# Designing an antibody Fv against a Paenibacillus SLH domain-containing protein

The site on this Paenibacillus SLH domain-containing protein poses a mixed chemical problem. Its helices carry greasy side chains among charged ones, and a neighbouring loop offers polar backbone. A binder has to cover the nonpolar surface without stranding polar groups away from water.

The target sequence is: MNDPITREQLVVMLMRAADIPAGGETITFTDQGNISSWAREAVDALSGQGIILGDPDGSFQPQKAATRAEAAVTFVRTLEKVKLVQSDM

The starting antibody Fv is: VH: QVQLVQSGAEVKKPGASVKVSCKASGYTFTSYSISWVRQAPGQGLEWMGWIIPKYGLTSYNQKLQGRVTMTTDTSTSTAYMELRSLRSDDTAVYYCARENRTGSFNFDYWGQGTLVTVSS VL: DIVMTQSPDSLAVSLGERATINCKSSQSLSFWLSPGNPLTWYQQKPGQPPKLLIYWASTRASGVPDRFSGSGSGTDFTLTISSLQAEDVAVYYCQSEYNFIPTFGQGTKLEIK

Here is the predicted structure of the unmutated complex.
Amino acid sequence: MNDPITREQLVVMLMRAADIPAGGETITFTDQGNISSWAREAVDALSGQGIILGDPDGSFQPQKAATRAEAAVTFVRTLEKVKLVQSDM
Amino acid sequence: QVQLVQSGAEVKKPGASVKVSCKASGYTFTSYSISWVRQAPGQGLEWMGWIIPKYGLTSYNQKLQGRVTMTTDTSTSTAYMELRSLRSDDTAVYYCARENRTGSFNFDYWGQGTLVTVSS
Amino acid sequence: DIVMTQSPDSLAVSLGERATINCKSSQSLSFWLSPGNPLTWYQQKPGQPPKLLIYWASTRASGVPDRFSGSGSGTDFTLTISSLQAEDVAVYYCQSEYNFIPTFGQGTKLEIK
């Protein structure tokens, strides 16, 4: 059985892979309290870098799930975009 | 010079399959994604899918209902698109296109196109 | 699902005059994971593949003449040809990207009046 991967899990994976520093102006999402304590640093780091924008209603939806295949595509595509931005700095 | 050279035109019957090749030159093949885009006669552009050669990852247009497979052979710098269970409305020019590395999802180089005709 | 709608479907403009082509997305192109305004314009002449003109809504690709410009943000985007030349007769397509899936507009045919 393949367990789905949540948005907050994916964000932790992205922070680790891209070695993103803390800092920048973070977003406080409408569902901020639903973000697991172990994911908050990663969510803040990626929102501070402008990588996470959230949904149009201002929510993050930390438990929203994707299949492992969908998550792999999102991870690879996002990581490559982030690394292009970092290399241009 | 970046070039994408596609295989020649094909005539097929309904129910058959077609596999179009796209040989890349003038750049590091594994550093760029390839998309396939088709255009029926007198119609607009329809994206079919992309492949990331470095990881072997693909994403396909769901409208194609699982009839498409994209692969690469990195040793020959060649991308392939196979469309199965052909129907008459699959008649189109099929393009391969290289994804630009600008962070915006756009295609900077295109193959010359391959006409696939599906007729009963 | 994103729908890209171009207007007009066809356009006739006199040589040397300004041509304006609009492109509208059915929703914001903001994905919960950035990027910003990933809008692209292509030119396609008969019997040829599309040619990249503009990306990131307003950045001209290498070798594209200065008379081509792009503008817009959010859901509304514009391609402008400031002084139409005979070689600009073509079909023009906009293309968005959302959740790593590109979507083309239906095209706008540009002709000499």
């Amino acid at each position: 059985m393949n367990d789905p991967i949540t948005r907050e899990q994916l964000v932790v994976m992205l922070m680790r892979a891209a070695d993103i520093p803390a800092g920048g102006e973070t977003i406080t999402f409408t569902d901020q309290g639903n973000i697991s304590s172990w994911a908050r640093e990663a969510v803040d780091a990626l929102s501070g870098q402008g990588i996470i924008l959230g949904d149009p209603d201002g929510s993050f939806q930390p438990q929203k799930a994707a299949t492992r295949a969908e998550a792999a595509v999102t991870f690879v595509r996002t990581l490559e975009k982030v690394k292009l931005v970092q290399s241009d700095m | 010079q970046v070039q994408l050279v596609q295989s020649g035109a094909e005539v097929k019957k309904p129910g058959a399959s077609v596999k179009v090749s796209c040989k890349a030159s003038g750049y590091t093949f594994t550093s760029y994604s390839i998309s396939w885009v088709r255009q029926a006669p007198g119609q607009g552009l329809e994206w079919m899918g992309w492949i990331i050669p470095k990881y072997g990852l693909t994403s396909y247009n769901q409208k194609l209902q699982g009839r498409v497979t994209m692969t690469t052979d990195t040793s020959t710098s060649t991308a392939y698109m196979e469309l199965r269970s052909l129907r008459s409305d699959d008649t189109a020019v099929y393009y391969c296109a290289r994804e630009n590395r600008t962070g915006s999802f756009n295609f900077d180089y295109w193959g010359q196109g391959t006409l696939v005709t599906v007729s009963s | 699902d994103i729908v890209m709608t171009q207007s007009p479907d066809s356009l006739a403009v006199s040589l040397g005059e300004r041509a304006t082509i609009n492109c509208k997305s059915s929703q914001s192109l903001s994905f919960w994971l950035s990027p910003g305004n990933p809008l692209t314009w292509y030119q396609q002449k008969p019997g040829q593949p599309p040619k990249l003109l503009i990306y990131w809504a307003s950045t001209r690709a290498s070798g594209v003449p200065d008379r081509f410009s792009g503008s817009g943000s959010g859901t509304d985007f514009t391609l402008t040809i400031s002084s139409l030349q005979a070689e600009d007769v073509a079909v023009y397509y906009c293309q968005s990207e959302y959740n790593f899936i590109p979507t083309f507009g239906q095209g706008t045919k540009l002709e000499i009046k």

Every structure and binding outcome here comes from computer prediction, and none is measured. Numbering runs sequentially along each chain, without an antibody scheme. Binder residues are labelled heavy or light. Each candidate makes one edit to the reference, the best design so far.

## Light CDR3 and the heavy-chain loops

Q: Light Phe100 rests against target Thr74, Arg77 and Lys81. True or false: editing light phenylalanine 100 to serine changes predicted binding very little.

A: False; predicted binding deteriorates, and the reference stays. The candidate has no reliable placement on the target. Serine is probably too small and polar to cover the carbon-rich stems of arginine and lysine.

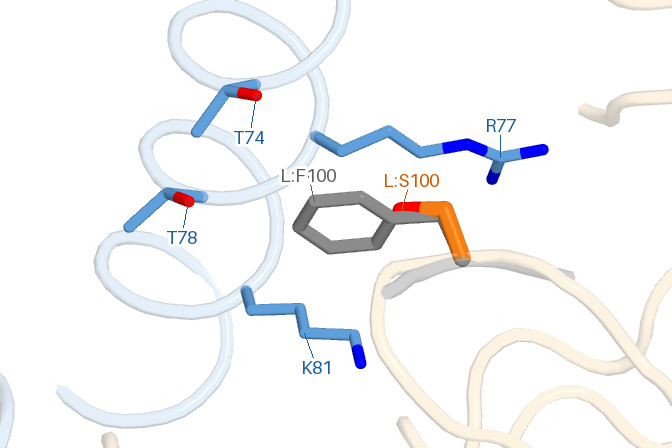
Light phenylalanine 100 to serine, overlaid on the reference pose near target Thr74, Arg77, Thr78 and Lys81, with the old side chain gray, the new orange and target residues blue. Each close-up shows one of several predicted models, with close polar atoms joined by dashes; the text counts only contacts that most of the models share.

Q: Heavy Phe105 grazes target Arg77. What consequence does heavy phenylalanine 105 to methionine have?

A: Predicted binding becomes stronger, and this candidate becomes the reference. Heavy Met105 only brushes target Arg77 and Lys81, but heavy Gly103 gains a backbone hydrogen bond to Lys81. The flexible methionine may help indirectly by letting the loop settle.

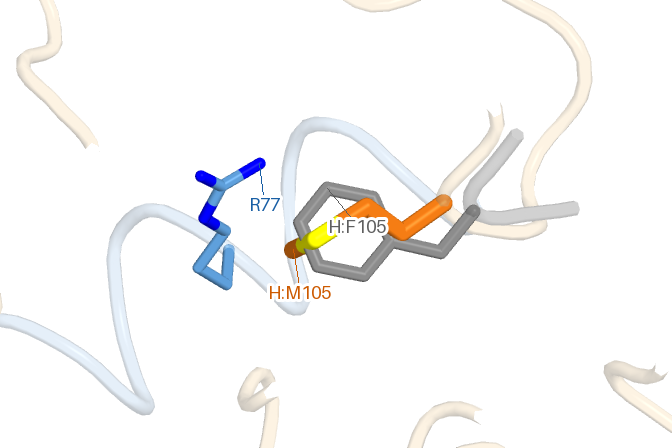
Heavy phenylalanine 105 to methionine, with target Arg77.

Q: Heavy Tyr55 leans on target Val76. If we swap heavy tyrosine 55 to alanine, does the binder hold on any differently?

A: Not really; the prediction is about the same, and we keep tyrosine. Alanine makes no lasting target contact, which suggests that the ring contributes little.

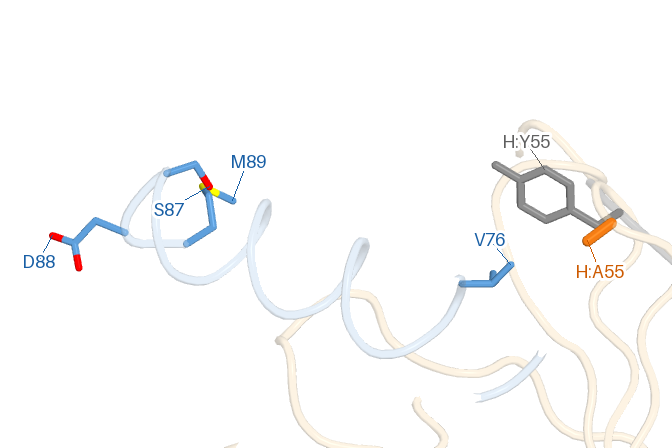
Heavy tyrosine 55 to alanine, with target Val76, Ser87, Asp88 and Met89.

Q: Heavy Glu99 forms a salt bridge with target Arg77. After heavy glutamate 99 to asparagine, does the binder still hold on as well?

A: No, it is predicted to hold far less well, so glutamate stays. No dependable complex emerges. Asparagine is both neutral and shorter, so lost charge or lost reach could be responsible.

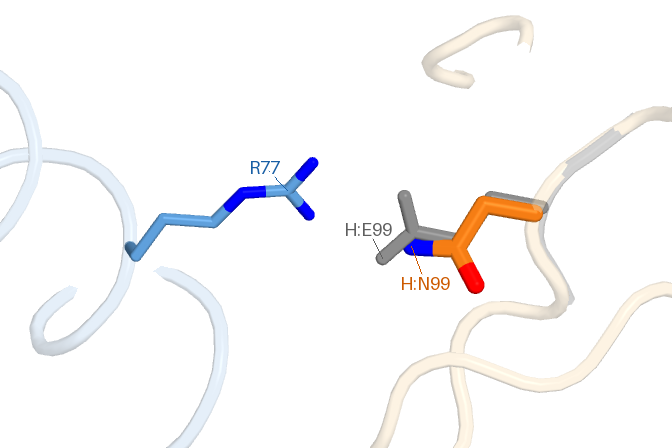
Heavy glutamate 99 to asparagine, overlaid on the reference pose near target Arg77.

Q: Heavy Arg101 has no consistent contact with the target. Should I prioritize heavy arginine 101 to isoleucine?

A: There is no particular reason to; predicted binding is essentially unchanged, and arginine remains. Isoleucine does reach target Leu84, but this nonpolar contact may be too peripheral to matter.

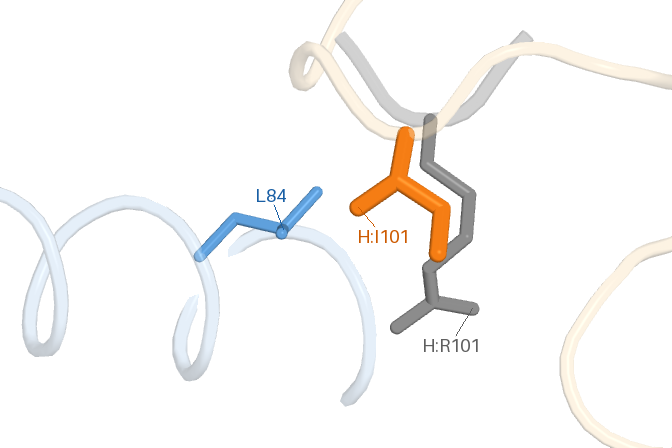
Heavy arginine 101 to isoleucine, with target Leu84.

## Light CDR1 and heavy CDR3

Q: Light Leu33 nestles against target Leu14 and Thr78. Does light leucine 33 to tyrosine undermine what the reference does well?

A: Yes, predicted binding falls sharply, and the edit is dropped. The candidate's position on the target is uncertain. A long, rigid ring tipped with a hydroxyl probably fits poorly in this largely nonpolar recess.

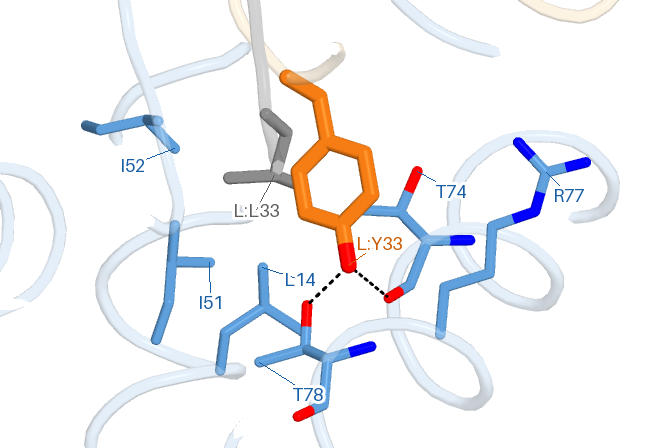
Light leucine 33 to tyrosine, with target Leu14, Ile51, Ile52, Thr74, Arg77 and Thr78.

Q: Return to heavy Glu99 and its salt bridge with target Arg77. True or false: heavy glutamate 99 to glutamine changes predicted binding very little.

A: False; predicted binding deteriorates greatly, and we keep glutamate. Again there is no trustworthy placement. Glutamine has glutamate's length without its charge, so the two edits here point to negative charge as the requirement.

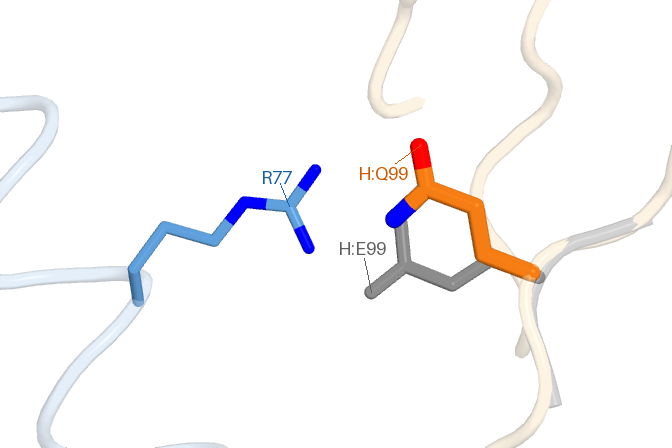
Heavy glutamate 99 to glutamine, overlaid on the reference pose near target Arg77.

Q: Light Pro35 makes only glancing contact with target Gly50. What follows from light proline 35 to alanine?

A: Predicted binding becomes much weaker, so proline stays. The complex cannot be placed with confidence, and so faint a contact does not explain that. Proline restricts the backbone and may hold its neighbours in their binding shape.

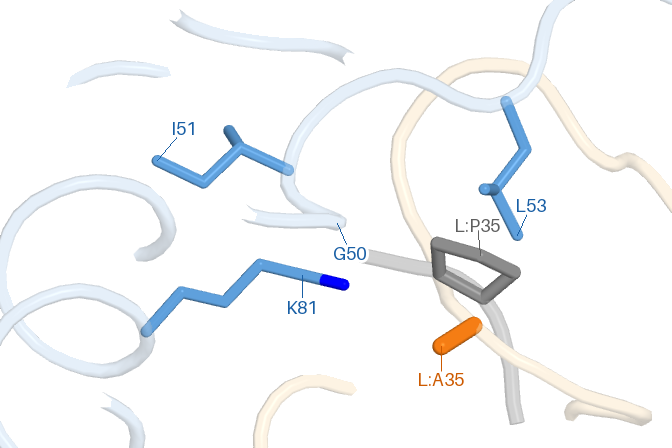
Light proline 35 to alanine, with target Gly50, Ile51, Leu53 and Lys81.

Q: Light Ser34 makes a backbone-to-backbone hydrogen bond with target Ile51. If we swap light serine 34 to threonine, does the hold change?

A: Yes, it is predicted to hold on better, and this is the new reference. Threonine keeps the hydrogen bond and adds contact with target Lys81. Its extra methyl group probably covers part of the lysine stem, and its branching may steady the loop.

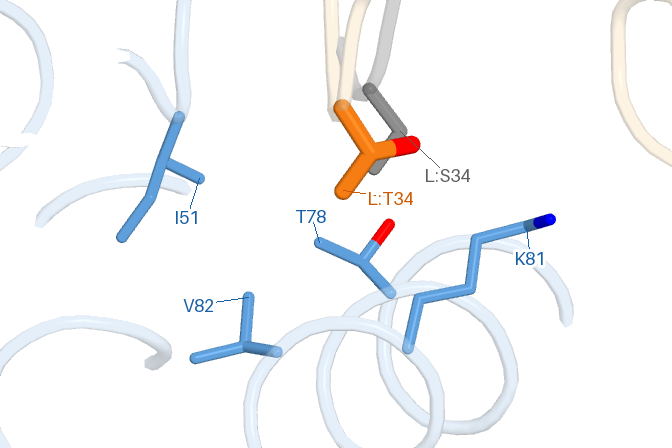
Light serine 34 to threonine, with target Ile51, Thr78, Lys81 and Val82.

## Heavy CDR1 and CDR2

Q: Heavy Ser33 lies just within reach of target Arg77. With heavy serine 33 to aspartate, does the binder hold on as well as before?

A: No, the predicted hold is far weaker, and serine stays. Aspartate forms a salt bridge with target Arg77 but also sits near the negative target Glu80. Light Phe100 gains contact with target Thr78, while light Leu33 loses target Leu14 and light Thr34 loses its hydrogen bond to target Ile51. Repulsion and a disturbed light-chain fit seem to outweigh the new charge pair.

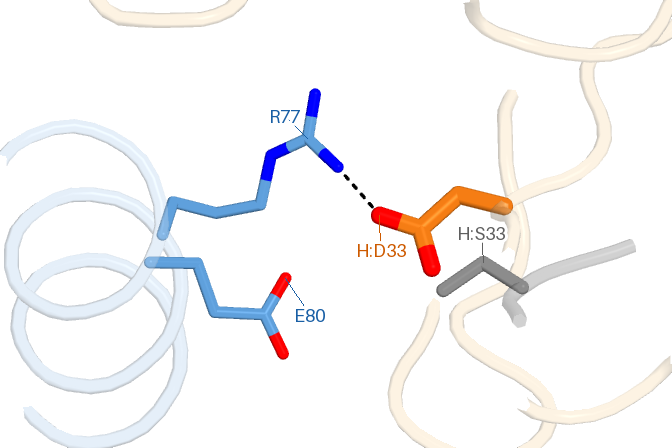
Heavy serine 33 to aspartate, with target Arg77 and Glu80.

Q: From that same serine, skimming target Arg77, should I prioritize heavy serine 33 to arginine?

A: No, deprioritize it; predicted binding drops steeply, and the reference stands. No convincing complex appears. Arginine would bring bulk and positive charge close to target Arg77. With both charges faring badly, this spot seems to suit a small, neutral residue.

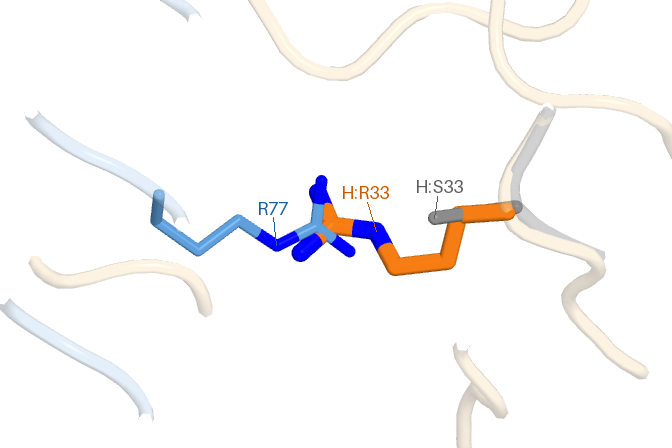
Heavy serine 33 to arginine, overlaid on the reference pose near target Arg77.

Q: Heavy Leu57 sits against target Val76. Does heavy leucine 57 to glutamate undermine the reference?

A: Yes, severely in the prediction, so leucine is retained. The binder's placement becomes unreliable. Pressing a carboxylate onto a nonpolar patch would likely cost it its water without supplying a partner.

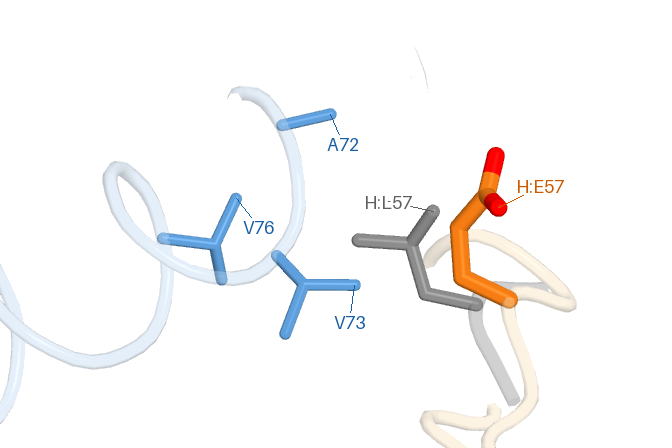
Heavy leucine 57 to glutamate, overlaid on the reference pose near target Ala72, Val73 and Val76.

## The light-chain loops and the heavy-chain rim

Q: Light Trp32 touches target Arg7, Leu10, Val11, Ile52, Gly54 and Phe60, and its backbone hydrogen-bonds to that of target Leu53. True or false: light tryptophan 32 to phenylalanine changes predicted binding very little.

A: False; predicted binding deteriorates, and tryptophan stays. The new ring meets target Leu10, Leu14, Ile52, Thr74 and Thr78, while light Phe31 takes up contacts with Arg7 and Ile52 and the backbone bond to Leu53. Light Leu33 loses target Leu14 and Thr78, and light Thr34 loses its bond to target Ile51. The loop appears to slip along the site, suggesting that the larger ring keeps it aligned.

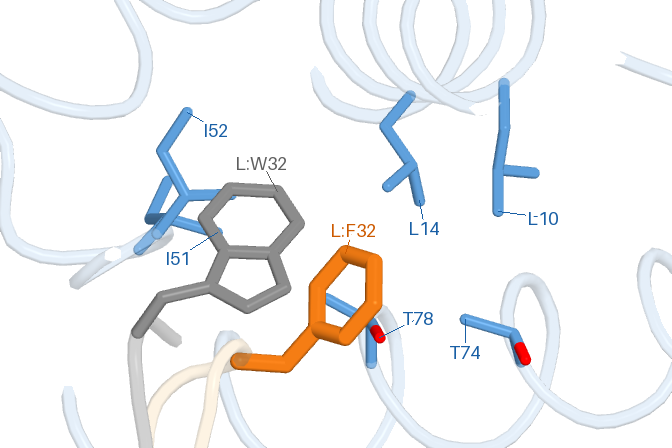
Light tryptophan 32 to phenylalanine, with the reference overlaid on the new pose near target Leu10, Leu14, Ile51, Ile52, Thr74 and Thr78.

Q: Light Glu97 forms a salt bridge with target Lys81. What does light glutamate 97 to phenylalanine do to binding?

A: Predicted binding becomes far weaker, and the edit is set aside. No credible arrangement of the complex is found. The ring cannot balance lysine's charge, and its bulk may add to the cost.

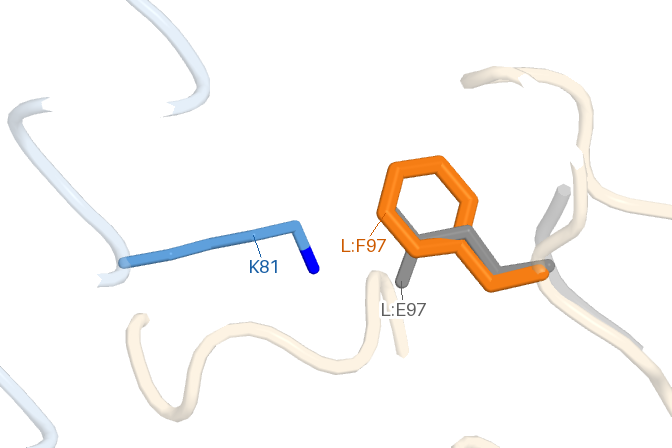
Light glutamate 97 to phenylalanine, overlaid on the reference pose near target Lys81.

Q: Heavy Tyr55 still lies against target Val76. If we swap heavy tyrosine 55 to threonine, does the binder hold on any differently?

A: Not really; predicted binding is much as before, and the reference is unchanged. Threonine, like alanine, makes no persistent target contact. Both edits suggest that this position is dispensable.

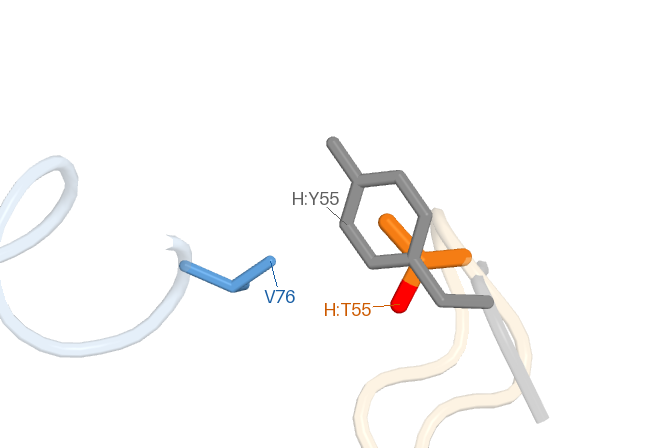
Heavy tyrosine 55 to threonine, with target Val76.

Q: Light Leu33 now contacts target Leu14, Ile52 and Thr78. After light leucine 33 to isoleucine, does the binder hold on as well?

A: Yes, and it is predicted to hold far better, making this the reference. Isoleucine trades target Leu14 for Ile51 while keeping Ile52 and Thr78. Light Thr34 also gains target Thr78, and light Phe100 gains target Val73. Branching nearer the backbone probably seats the loop more snugly. Given the tyrosine result, this recess seems to want a compact aliphatic shape.

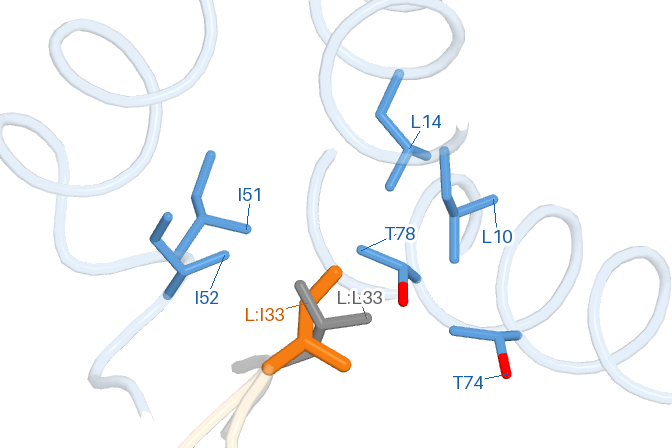
Light leucine 33 to isoleucine, with target Leu10, Leu14, Ile51, Ile52, Thr74 and Thr78.

Q: Heavy Gly103 hydrogen-bonds to target Lys81 through its backbone. Should I prioritize heavy glycine 103 to leucine?

A: No; predicted binding falls, and glycine stays. Leucine keeps the bond and adds contacts with target Lys81, Leu84 and Val85. However, contacts the reference has by now acquired disappear: heavy Arg101 with target Leu84, and light Pro35 with target Leu53. The added bulk may displace its neighbours, or the loop may need glycine's flexibility.

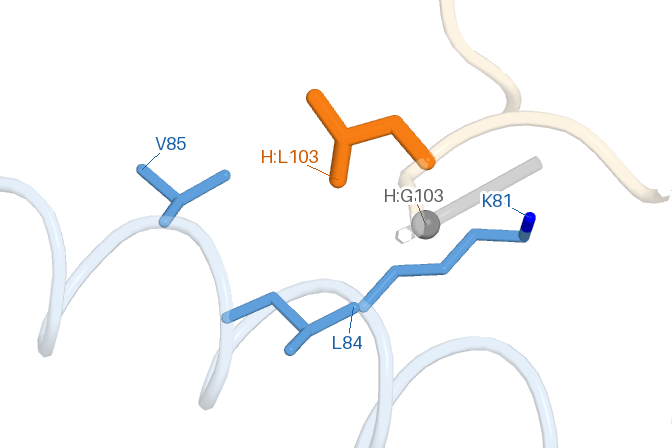
Heavy glycine 103 to leucine, with target Lys81, Leu84 and Val85.

## What this target wants

The best design carries heavy phenylalanine 105 to methionine, light serine 34 to threonine and light leucine 33 to isoleucine. It is predicted to bind far better than the start, with a confidently modelled interface.

Its sequence is: VH: QVQLVQSGAEVKKPGASVKVSCKASGYTFTSYSISWVRQAPGQGLEWMGWIIPKYGLTSYNQKLQGRVTMTTDTSTSTAYMELRSLRSDDTAVYYCARENRTGSMNFDYWGQGTLVTVSS VL: DIVMTQSPDSLAVSLGERATINCKSSQSLSFWITPGNPLTWYQQKPGQPPKLLIYWASTRASGVPDRFSGSGSGTDFTLTISSLQAEDVAVYYCQSEYNFIPTFGQGTKLEIK

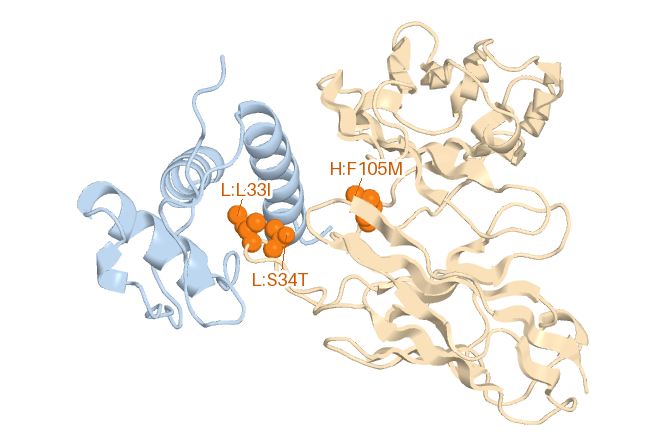
The whole final complex, with the target pale blue, the binder pale orange and side chains that differ from the start as orange spheres.

The predictions favor a precisely shaped light CDR1: a large aromatic at light Trp32, a compact branched side chain at light Ile33, and light Thr34 covering target Thr78 and Lys81. Backbone hydrogen bonds tie this stretch to target Ile51, Leu53 and Gly54, and light Pro35 probably holds its shape.

On the helical face, they favor negative partners for the positive charges: heavy Glu99 for target Arg77 and light Glu97 for target Lys81. Nonpolar cover comes from light Phe100 and heavy Leu57, along with the untested heavy Trp50. Methionine is preferred to phenylalanine at heavy 105, while heavy 55 and 101 tolerate the edits tried.

They disfavor removing either salt bridge, placing charge at heavy 33 or 57, shrinking light 32 or 100, and adding bulk at light 33 or heavy 103. A new contact is no guarantee of better predicted binding, especially when it unsettles light CDR1.